A helical minibinder against ElaA

The binder covers a surface of the ElaA protein from Halolactibacillus that is assembled from helices, strands and loops, with aromatic and aliphatic side chains lying beside polar and charged ones. It is a 67-residue minibinder and meets this surface mainly through the second of two helices. All structures and effects described here come from computer prediction, and none is measured.

Target sequence: MFQVKRFNELTTDKLYQLLKLRVDVFVVEQNCPYPEIDGLDQDCLHLFTEEAGVITSYCRLIPPGVLYNEPSIGRILVHQNYREKALGRAIVSEAIRVTKEAFNRGDIKIHAQVYLDDFYTSFGFKPVSDEYLEDGILHVDRVLSEDVKKQ

Starting binder sequence: SYPMSEEERQAMKRKQEAEYARVEAEYNEVKRLVEAAGGRDPALVKRLRILLRLANQIKNFIEAFLN

Predicted structure:
């Protein structure tokens, strides 16, 4: 089941768990030392799934005006022990729905590694920038808009 | 549509596995060059670390989203 929490609605135990999971995935597992806890979390909604008190998938939903003029989605992860449960597409789909509803916007902007092009295109995100290097890895900015999703 | 068919998932998985293999091959070549330079070429060492990070990111993406 999906849960959506403001930062101040997280218990200290839940906050610790989600930050540990983010560090375990994005810093340790991916061998990518960087300041993963970046000061934006206080402004975000936190979207996650849970089994028996364990967060199984997670992302943060960034309000408009914090990172971009548009709302954004970041820190999309699936717990390493739960990756055979099709949670990855489910959390992204729910993130899109909740972000548009919570922030009353029809658009979402992300920046993503270029190798993820097909994945984000499958949700309707379109590139809106040239490719650029961030920490030595190619990235591109992408926007999902309501007009792109109508078919 | 947000749902992805099994065929689409497998096609995306094969493409990402090919990308992982290309990154792994470049990692192995750069590792050889780092060793030949005795670890004294900072640009090669930096490139090696970037390739390791990228390979790990692709592997984790396959596991988390495509398996």
């Amino acid at each position: 089941m999906f849960q959506v929490k403001r930062f101040n609605e997280l218990t200290t135990d839940k906050l610790y768990q989600l930050l540990k999971l983010r560090v375990d995935v994005f810093v340790v597992e991916q061998n990518c030392p960087y300041p993963e806890i970046d000061g934006l979390d206080q402004d975000c909604l936190h979207l996650f799934t849970e089994e028996a008190g364990v967060i199984t998938s997670y992302c943060r939903l960034i309000p408009p005006g914090v990172l971009y003029n548009e709302p954004s989605i970041g820190r999309i992860l699936v717990h390493q022990n739960y990756r055979e449960k099709a949670l990855g597409r489910a959390i992204v789909s729910e993130a899109i729905r909740v972000t548009k509803e919570a922030f009353n916007r029809g658009d979402i902007k992300i920046h993503a590694q270029v190798y993820l092009d097909d994945f984000y295109t499958s949700f309707g995100f379109k590139p809106v920038s040239d490719e650029y290097l961030e920490d030595g890895i190619l990235h591109v900015d992408r926007v999902l808009s309501e007009d792109v999703k109508k078919q | 549509s947000y749902p992805m068919s099994e065929e689409e998932r497998q096609a995306m998985k094969r493409k990402q596995e090919a990308e992982y293999a290309r990154v792994e091959a470049e990692y192995n070549e750069v590792k050889r060059l780092v060793e030949a330079a005795g670890g004294r070429d900072p640009a090669l060492v930096k490139r090696l670390r970037i390739l390791l990070r990228l390979a790990n990111q692709i592997k984790n993406f396959i596991e988390a989203f495509l398996n």

Each step edits the incumbent, the best design so far, and is compared with it. Edits are carried forward only when they yield a new incumbent.

Step 1, N56G+A64L, gives a far poorer predicted binder. In helix 2 of the incumbent, N56 rests against target Q30 and A64 against target V78 and R83. The variant cannot be placed reliably on the target. Glycine may destabilize the helix and leucine may crowd the site, but the two effects are not separable.

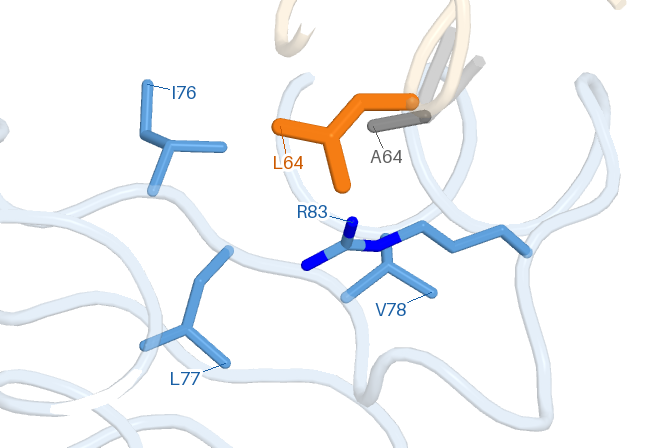
A64L with target I76, L77, V78 and R83, with the old side chain gray, the new one orange and target residues blue. The close-ups each come from a single predicted structure, whose polar contacts are dashed; some don't hold up in repeat predictions, and the text doesn't count them.

With Y2V+Q57F, step 2 is expected to be a weaker binder. Y2, in the N-terminal loop, only grazes target R89, whereas Q57 in helix 2 contacts target Q30 and Y115 and makes a backbone hydrogen bond to the latter. The new binding mode is uncertain, though phenylalanine may be too bulky for this partly polar spot.

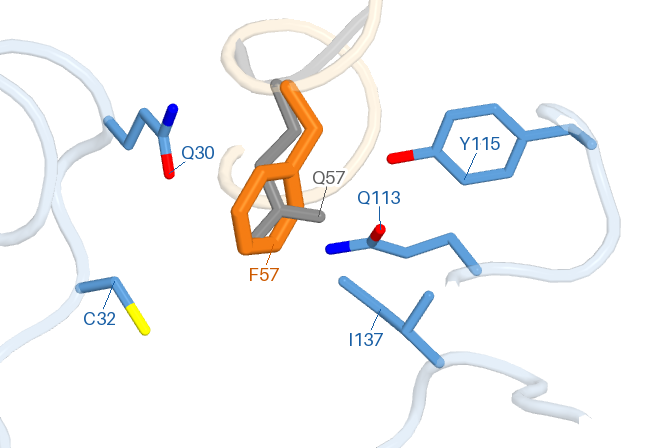
Q57F with target Q30, C32, Q113, Y115 and I137.

M12Y+F61M in step 3 is expected to be a much weaker binder. M12 in helix 1 lies against target D118 and F119, and F61 in helix 2 against target Y115, L116 and F119. No dependable complex emerges, perhaps because both edits reshape the cover over the same aromatic patch.

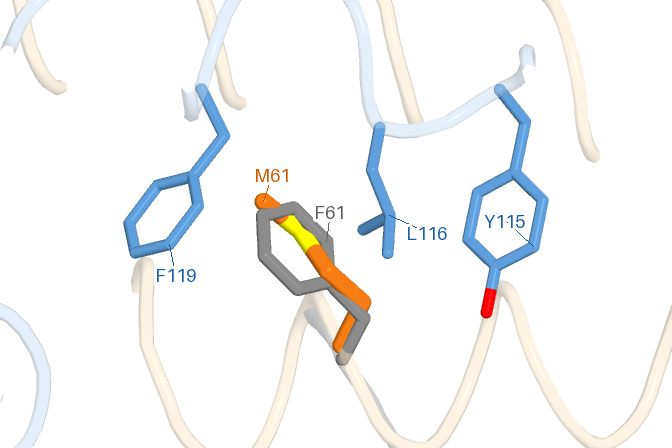
F61M with target Y115, L116 and F119.

Step 4, K15N, is about as good a predicted binder as the incumbent. K15 in helix 1 forms a salt bridge with target D118, which the shorter, neutral asparagine hardly reaches. That charge pair therefore appears dispensable.

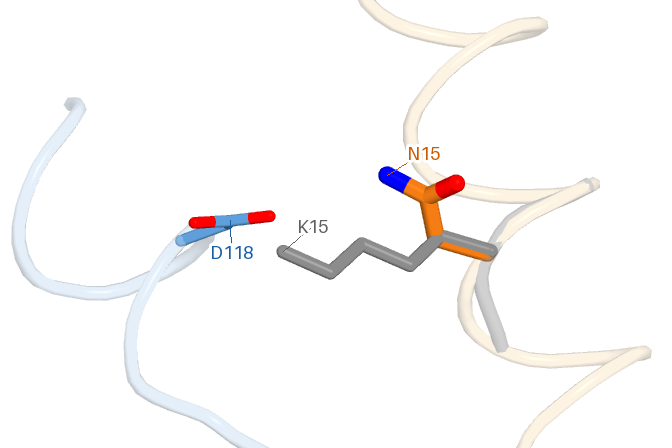
K15N with target D118.

A far poorer predicted binder results from F61L+F65Y in step 5. The two helix 2 phenylalanines flank target F119, with F65 also meeting target I76 and G88. The variant's position is unresolved. Removing one ring and adding a hydroxyl to the other could each disturb this nonpolar cluster.

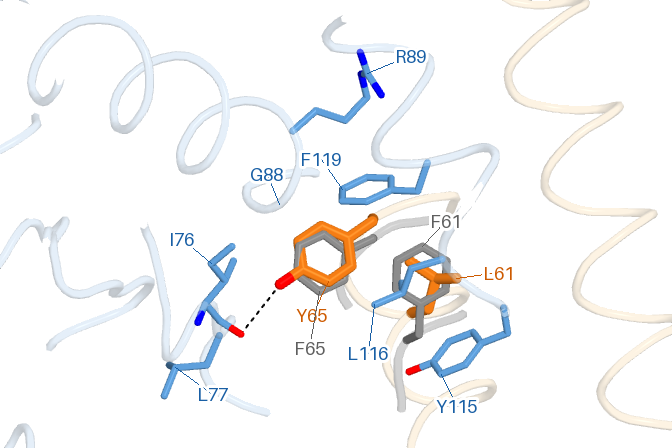
F61L and F65Y with target I76, L77, G88, R89, Y115, L116 and F119.

R49Q, step 6, is expected to be neither a stronger nor a weaker binder. Neither side chain at this helix 2 position makes a lasting target contact, consistent with the charge mattering little.

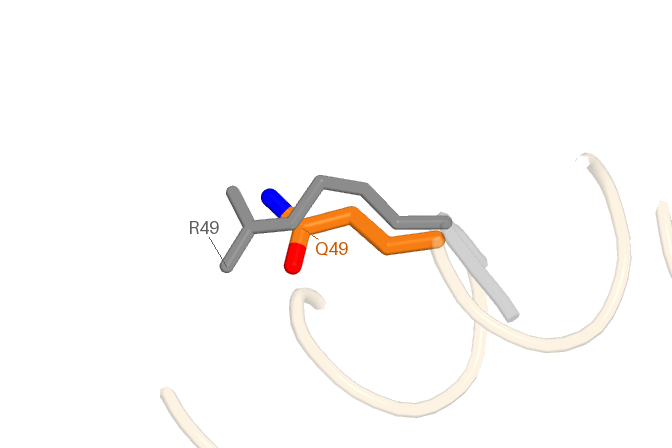
R49Q, with no target residue near enough to be drawn.

Step 7 introduces N60K and is a poorer predicted binder. N60 in helix 2 sits against target E29 and hydrogen bonds to it. Lysine might seem a natural partner for glutamate, yet the variant has no reliable placement. Its length, or the positive charge of nearby target R83, may count against it.

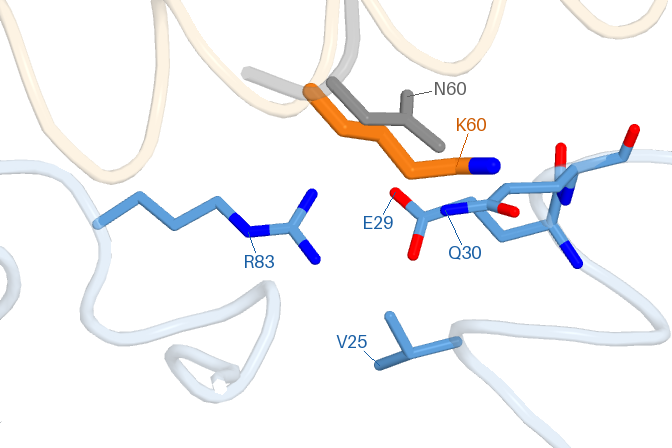
N60K with target V25, E29, Q30 and R83.

With N56S, step 8 is expected to be a stronger binder. Serine keeps the contact with target Q30 and adds a hydrogen bond to target N31, so a short hydroxyl side chain seems to suit this polar edge. Elsewhere, binder M4 reaches target F119 and binder R9 meets the like-charged target R89, while Q57 lies less closely against target Y115. This design becomes the incumbent.

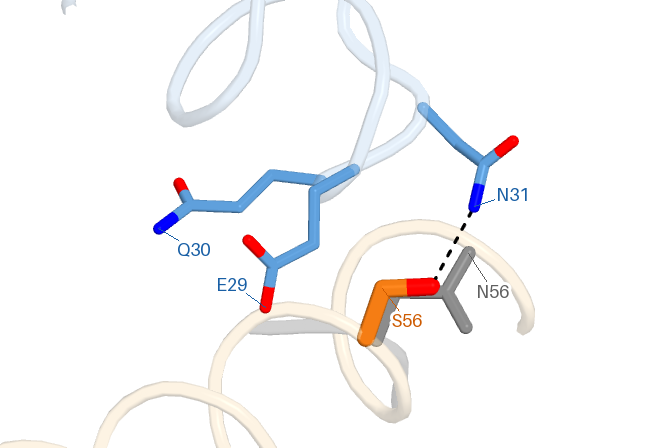
N56S with target E29, Q30 and N31.

Step 9, F61Y+A64G, yields a poorer predicted binder. Tyrosine retains the contacts of F61 with target Y115, L116 and F119. Glycine, however, largely withdraws from target V78 and R83 and loses a backbone hydrogen bond that A64 makes with target G88 in this incumbent. The missing methyl is a plausible cause, although the added hydroxyl may contribute.

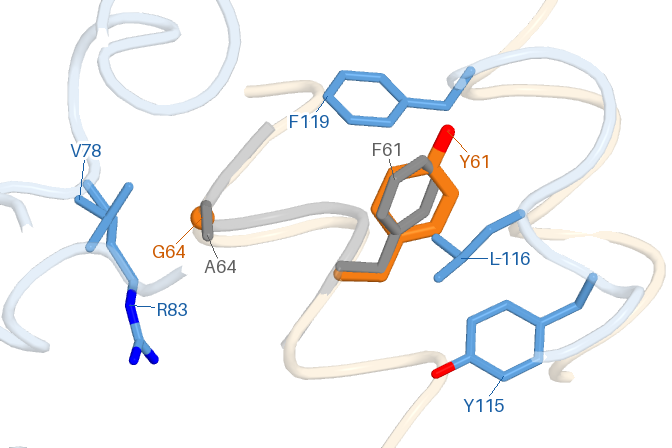
F61Y and A64G with target V78, R83, Y115, L116 and F119.

N60Q+N67Y makes step 10 a poorer predicted binder. The incumbent's N60 hydrogen bonds to both target E29 and Q30. Glutamine spreads toward target V25 and R83 but keeps only the bond to Q30. At the C-terminus, tyrosine settles against target E84, which N67 only brushes. The added contacts bring no net benefit, possibly because the bond to E29 is lost.

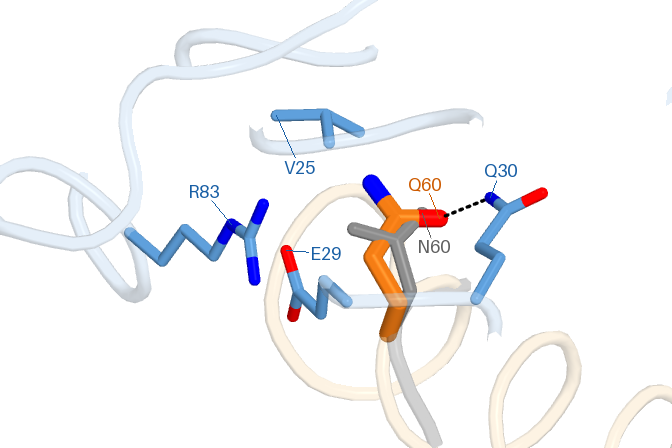
N60Q with target V25, E29, Q30 and R83.

In step 11, L54P+A64E is expected to be a much weaker binder. L54 in helix 2 contacts target Y115 and I137, and proline reaches neither. E64 gains a salt bridge with target R83 and a hydrogen bond to the backbone of target V78, but binder I50 and N60 lose contacts. Proline probably distorts the helix, though glutamate may also fit badly.

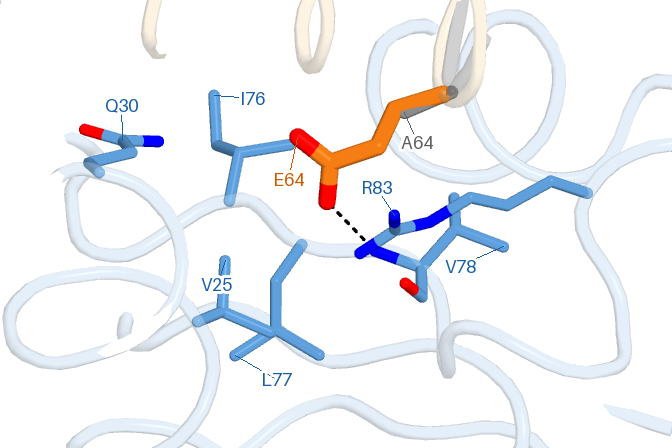
A64E with target V25, Q30, I76, L77, V78 and R83.

A better predicted binder comes from N60T+E63Q in step 12. Threonine keeps the hydrogen bond to target E29 and lies against Q30 instead of bonding to it. E63 in helix 2 forms a salt bridge with target R83 but sits near the like-charged target E29. Glutamine hydrogen bonds to R83 and presumably relieves that repulsion. Binder Y2 also gains contacts with target R89 and I96. Neither edit can be credited alone, and both join N56S in the new incumbent.

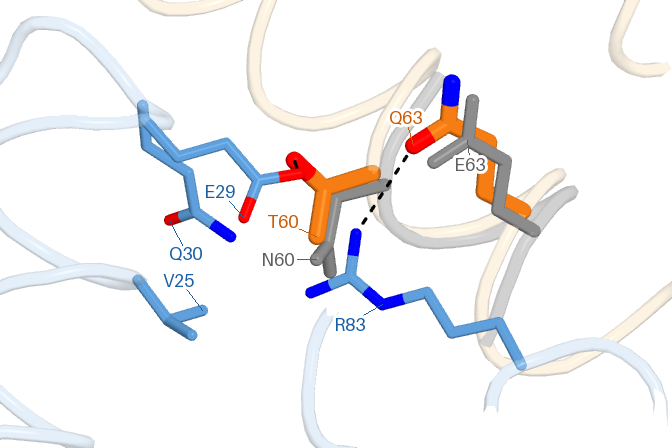
N60T and E63Q with target V25, E29, Q30 and R83.

A64I alone, step 13, is expected to be a weaker binder. Isoleucine adds target L77 to alanine's contacts with V78 and R83, but binder Y2 loses its hold on target R89, S93 and I96, and F65 picks up R89 and V92. The branched side chain may shift how the binder sits, a reading consistent with the earlier leucine and glutamate variants.

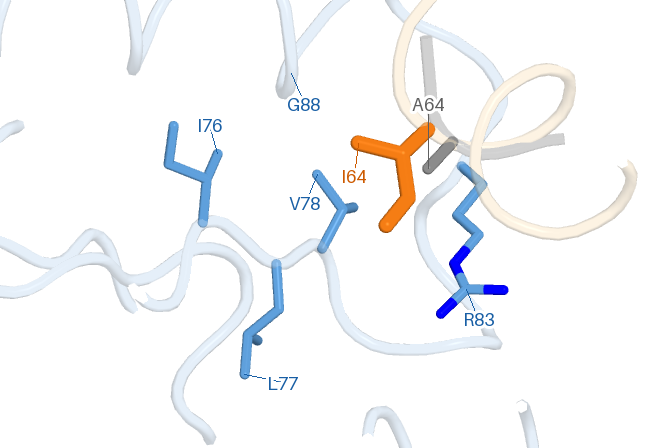
A64I with target I76, L77, V78, R83 and G88.

Step 14, Q63E+N67R, is a comparable predicted binder and is not retained. E63 restores both the salt bridge with target R83 and the proximity to E29, while R67 adds a salt bridge with target E84. Either the effects offset each other or neither position matters much.

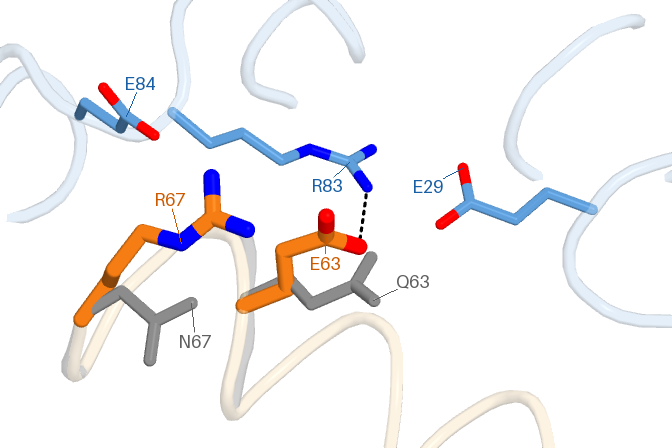
Q63E and N67R with target E29, R83 and E84.

R53M+L54F in step 15 is expected to be about as strong a binder as the incumbent. In helix 2, methionine preserves the contacts of R53 with target C32 and I137 but not its hydrogen bond to the backbone of D135. Phenylalanine meets target Y115 and I137 as leucine does. Nonpolar contact seems to be the main requirement here.

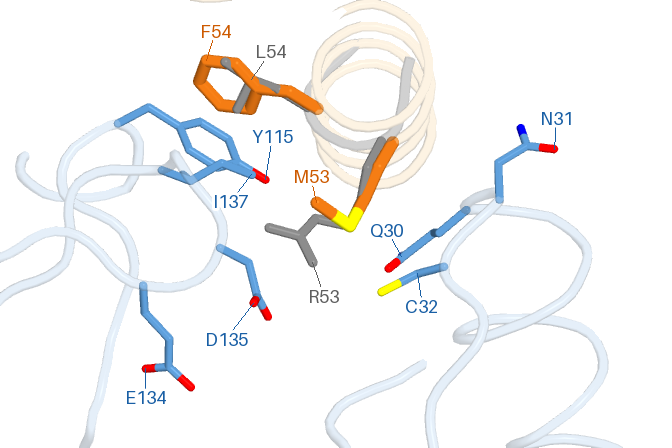
R53M and L54F with target Q30, N31, C32, Y115, E134, D135 and I137.

Step 16, Y2L+I50A, is a poorer predicted binder. Y2 now lies across target S93, I96 and F123 and makes a backbone hydrogen bond to R89, whereas leucine merely skims R89. Alanine keeps the contact of helix 2 residue I50 with target G136, though binder R53 leaves target I137. Loss of the tyrosine ring is the likelier explanation, but it is not isolated.

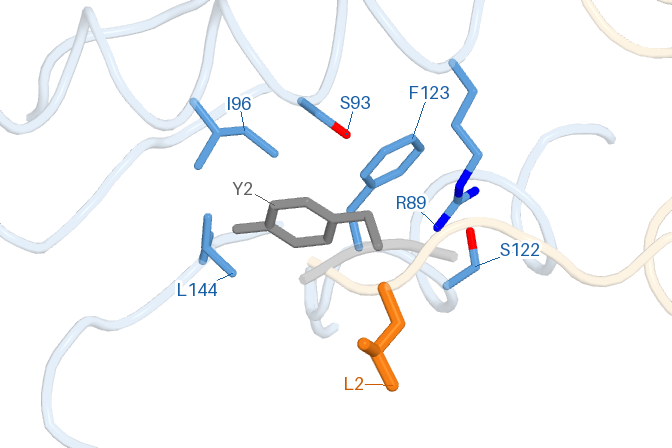
Y2L with target R89, S93, I96, S122, F123 and L144.

With Q16V+I50N, step 17 is an essentially equal predicted binder. Valine in helix 1 gives up the hydrogen bond from Q16 to the backbone of target Y115. N50 trades contact with target G136 for a hydrogen bond to the backbone of D135, while binder R53 loses its own bond there and its contact with I137. The new bond may partly compensate for these losses.

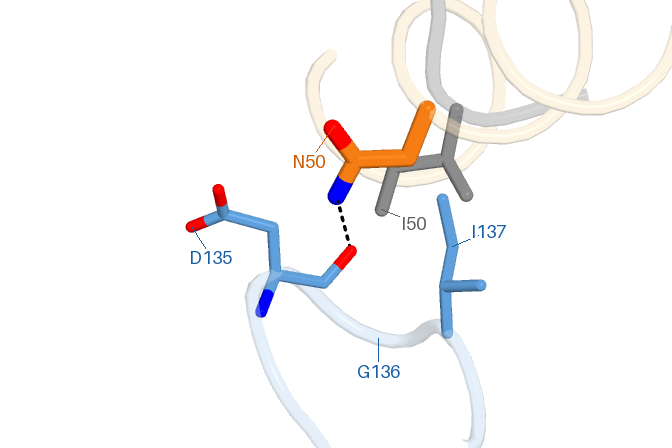
I50N with target D135, G136 and I137.

I58A+N67A, step 18, is expected to be a weaker binder. I58 in helix 2 rests on target Y115, which alanine scarcely reaches, and binder L54 and F61 also lose contact with that ring, although Q16 gains it. N67 has only a marginal contact with target R83 to lose, so thinner packing around Y115 is the more probable cause.

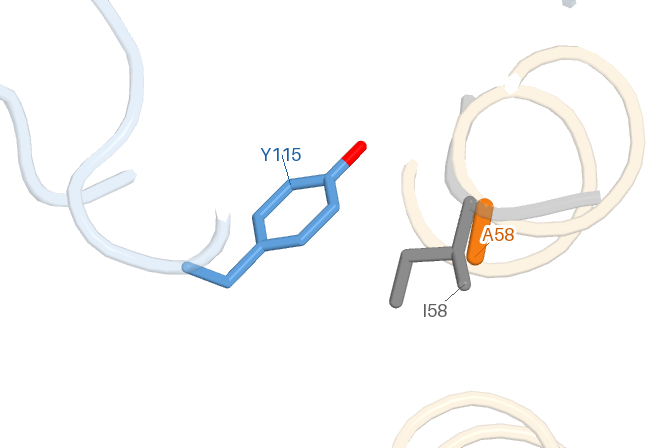
I58A with target Y115.

The best design overall is that of step 12, carrying N56S+N60T+E63Q. It is a far better predicted binder than the starting design, and its interface is modelled with confidence.

Final binder sequence: SYPMSEEERQAMKRKQEAEYARVEAEYNEVKRLVEAAGGRDPALVKRLRILLRLASQIKTFIQAFLN

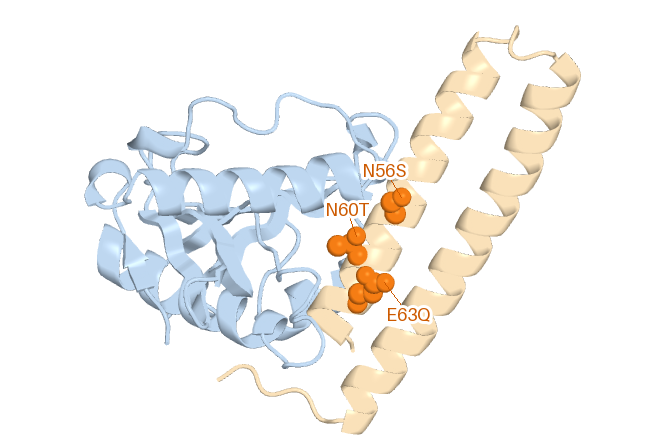
The final complex, with the target pale blue, the binder pale orange and side chains that differ from the start as orange spheres.

The predictions favor a binder that covers target Y115 and F119 with substantial nonpolar side chains, supplied by L54, I58, F61 and F65 in helix 2 and M12 in helix 1. They also appear to favor an aromatic Y2 against target I96 and F123, although most evidence for these positions comes from paired edits. Along target E29, Q30 and N31 they favor short polar residues, S56 and T60, with Q57 retained. Q63 supplies a hydrogen bond to target R83, and alanine is preferred at binder position 64, beside target V78.

Binder positions 15, 16, 49, 50 and 53 tolerate the substitutions that leave predicted binding level, and salt bridges alone show no clear benefit. The predictions argue against long side chains at binder position 60, bulk at 64, proline or glycine within the contacting helix, and trimming the side chains that surround target Y115.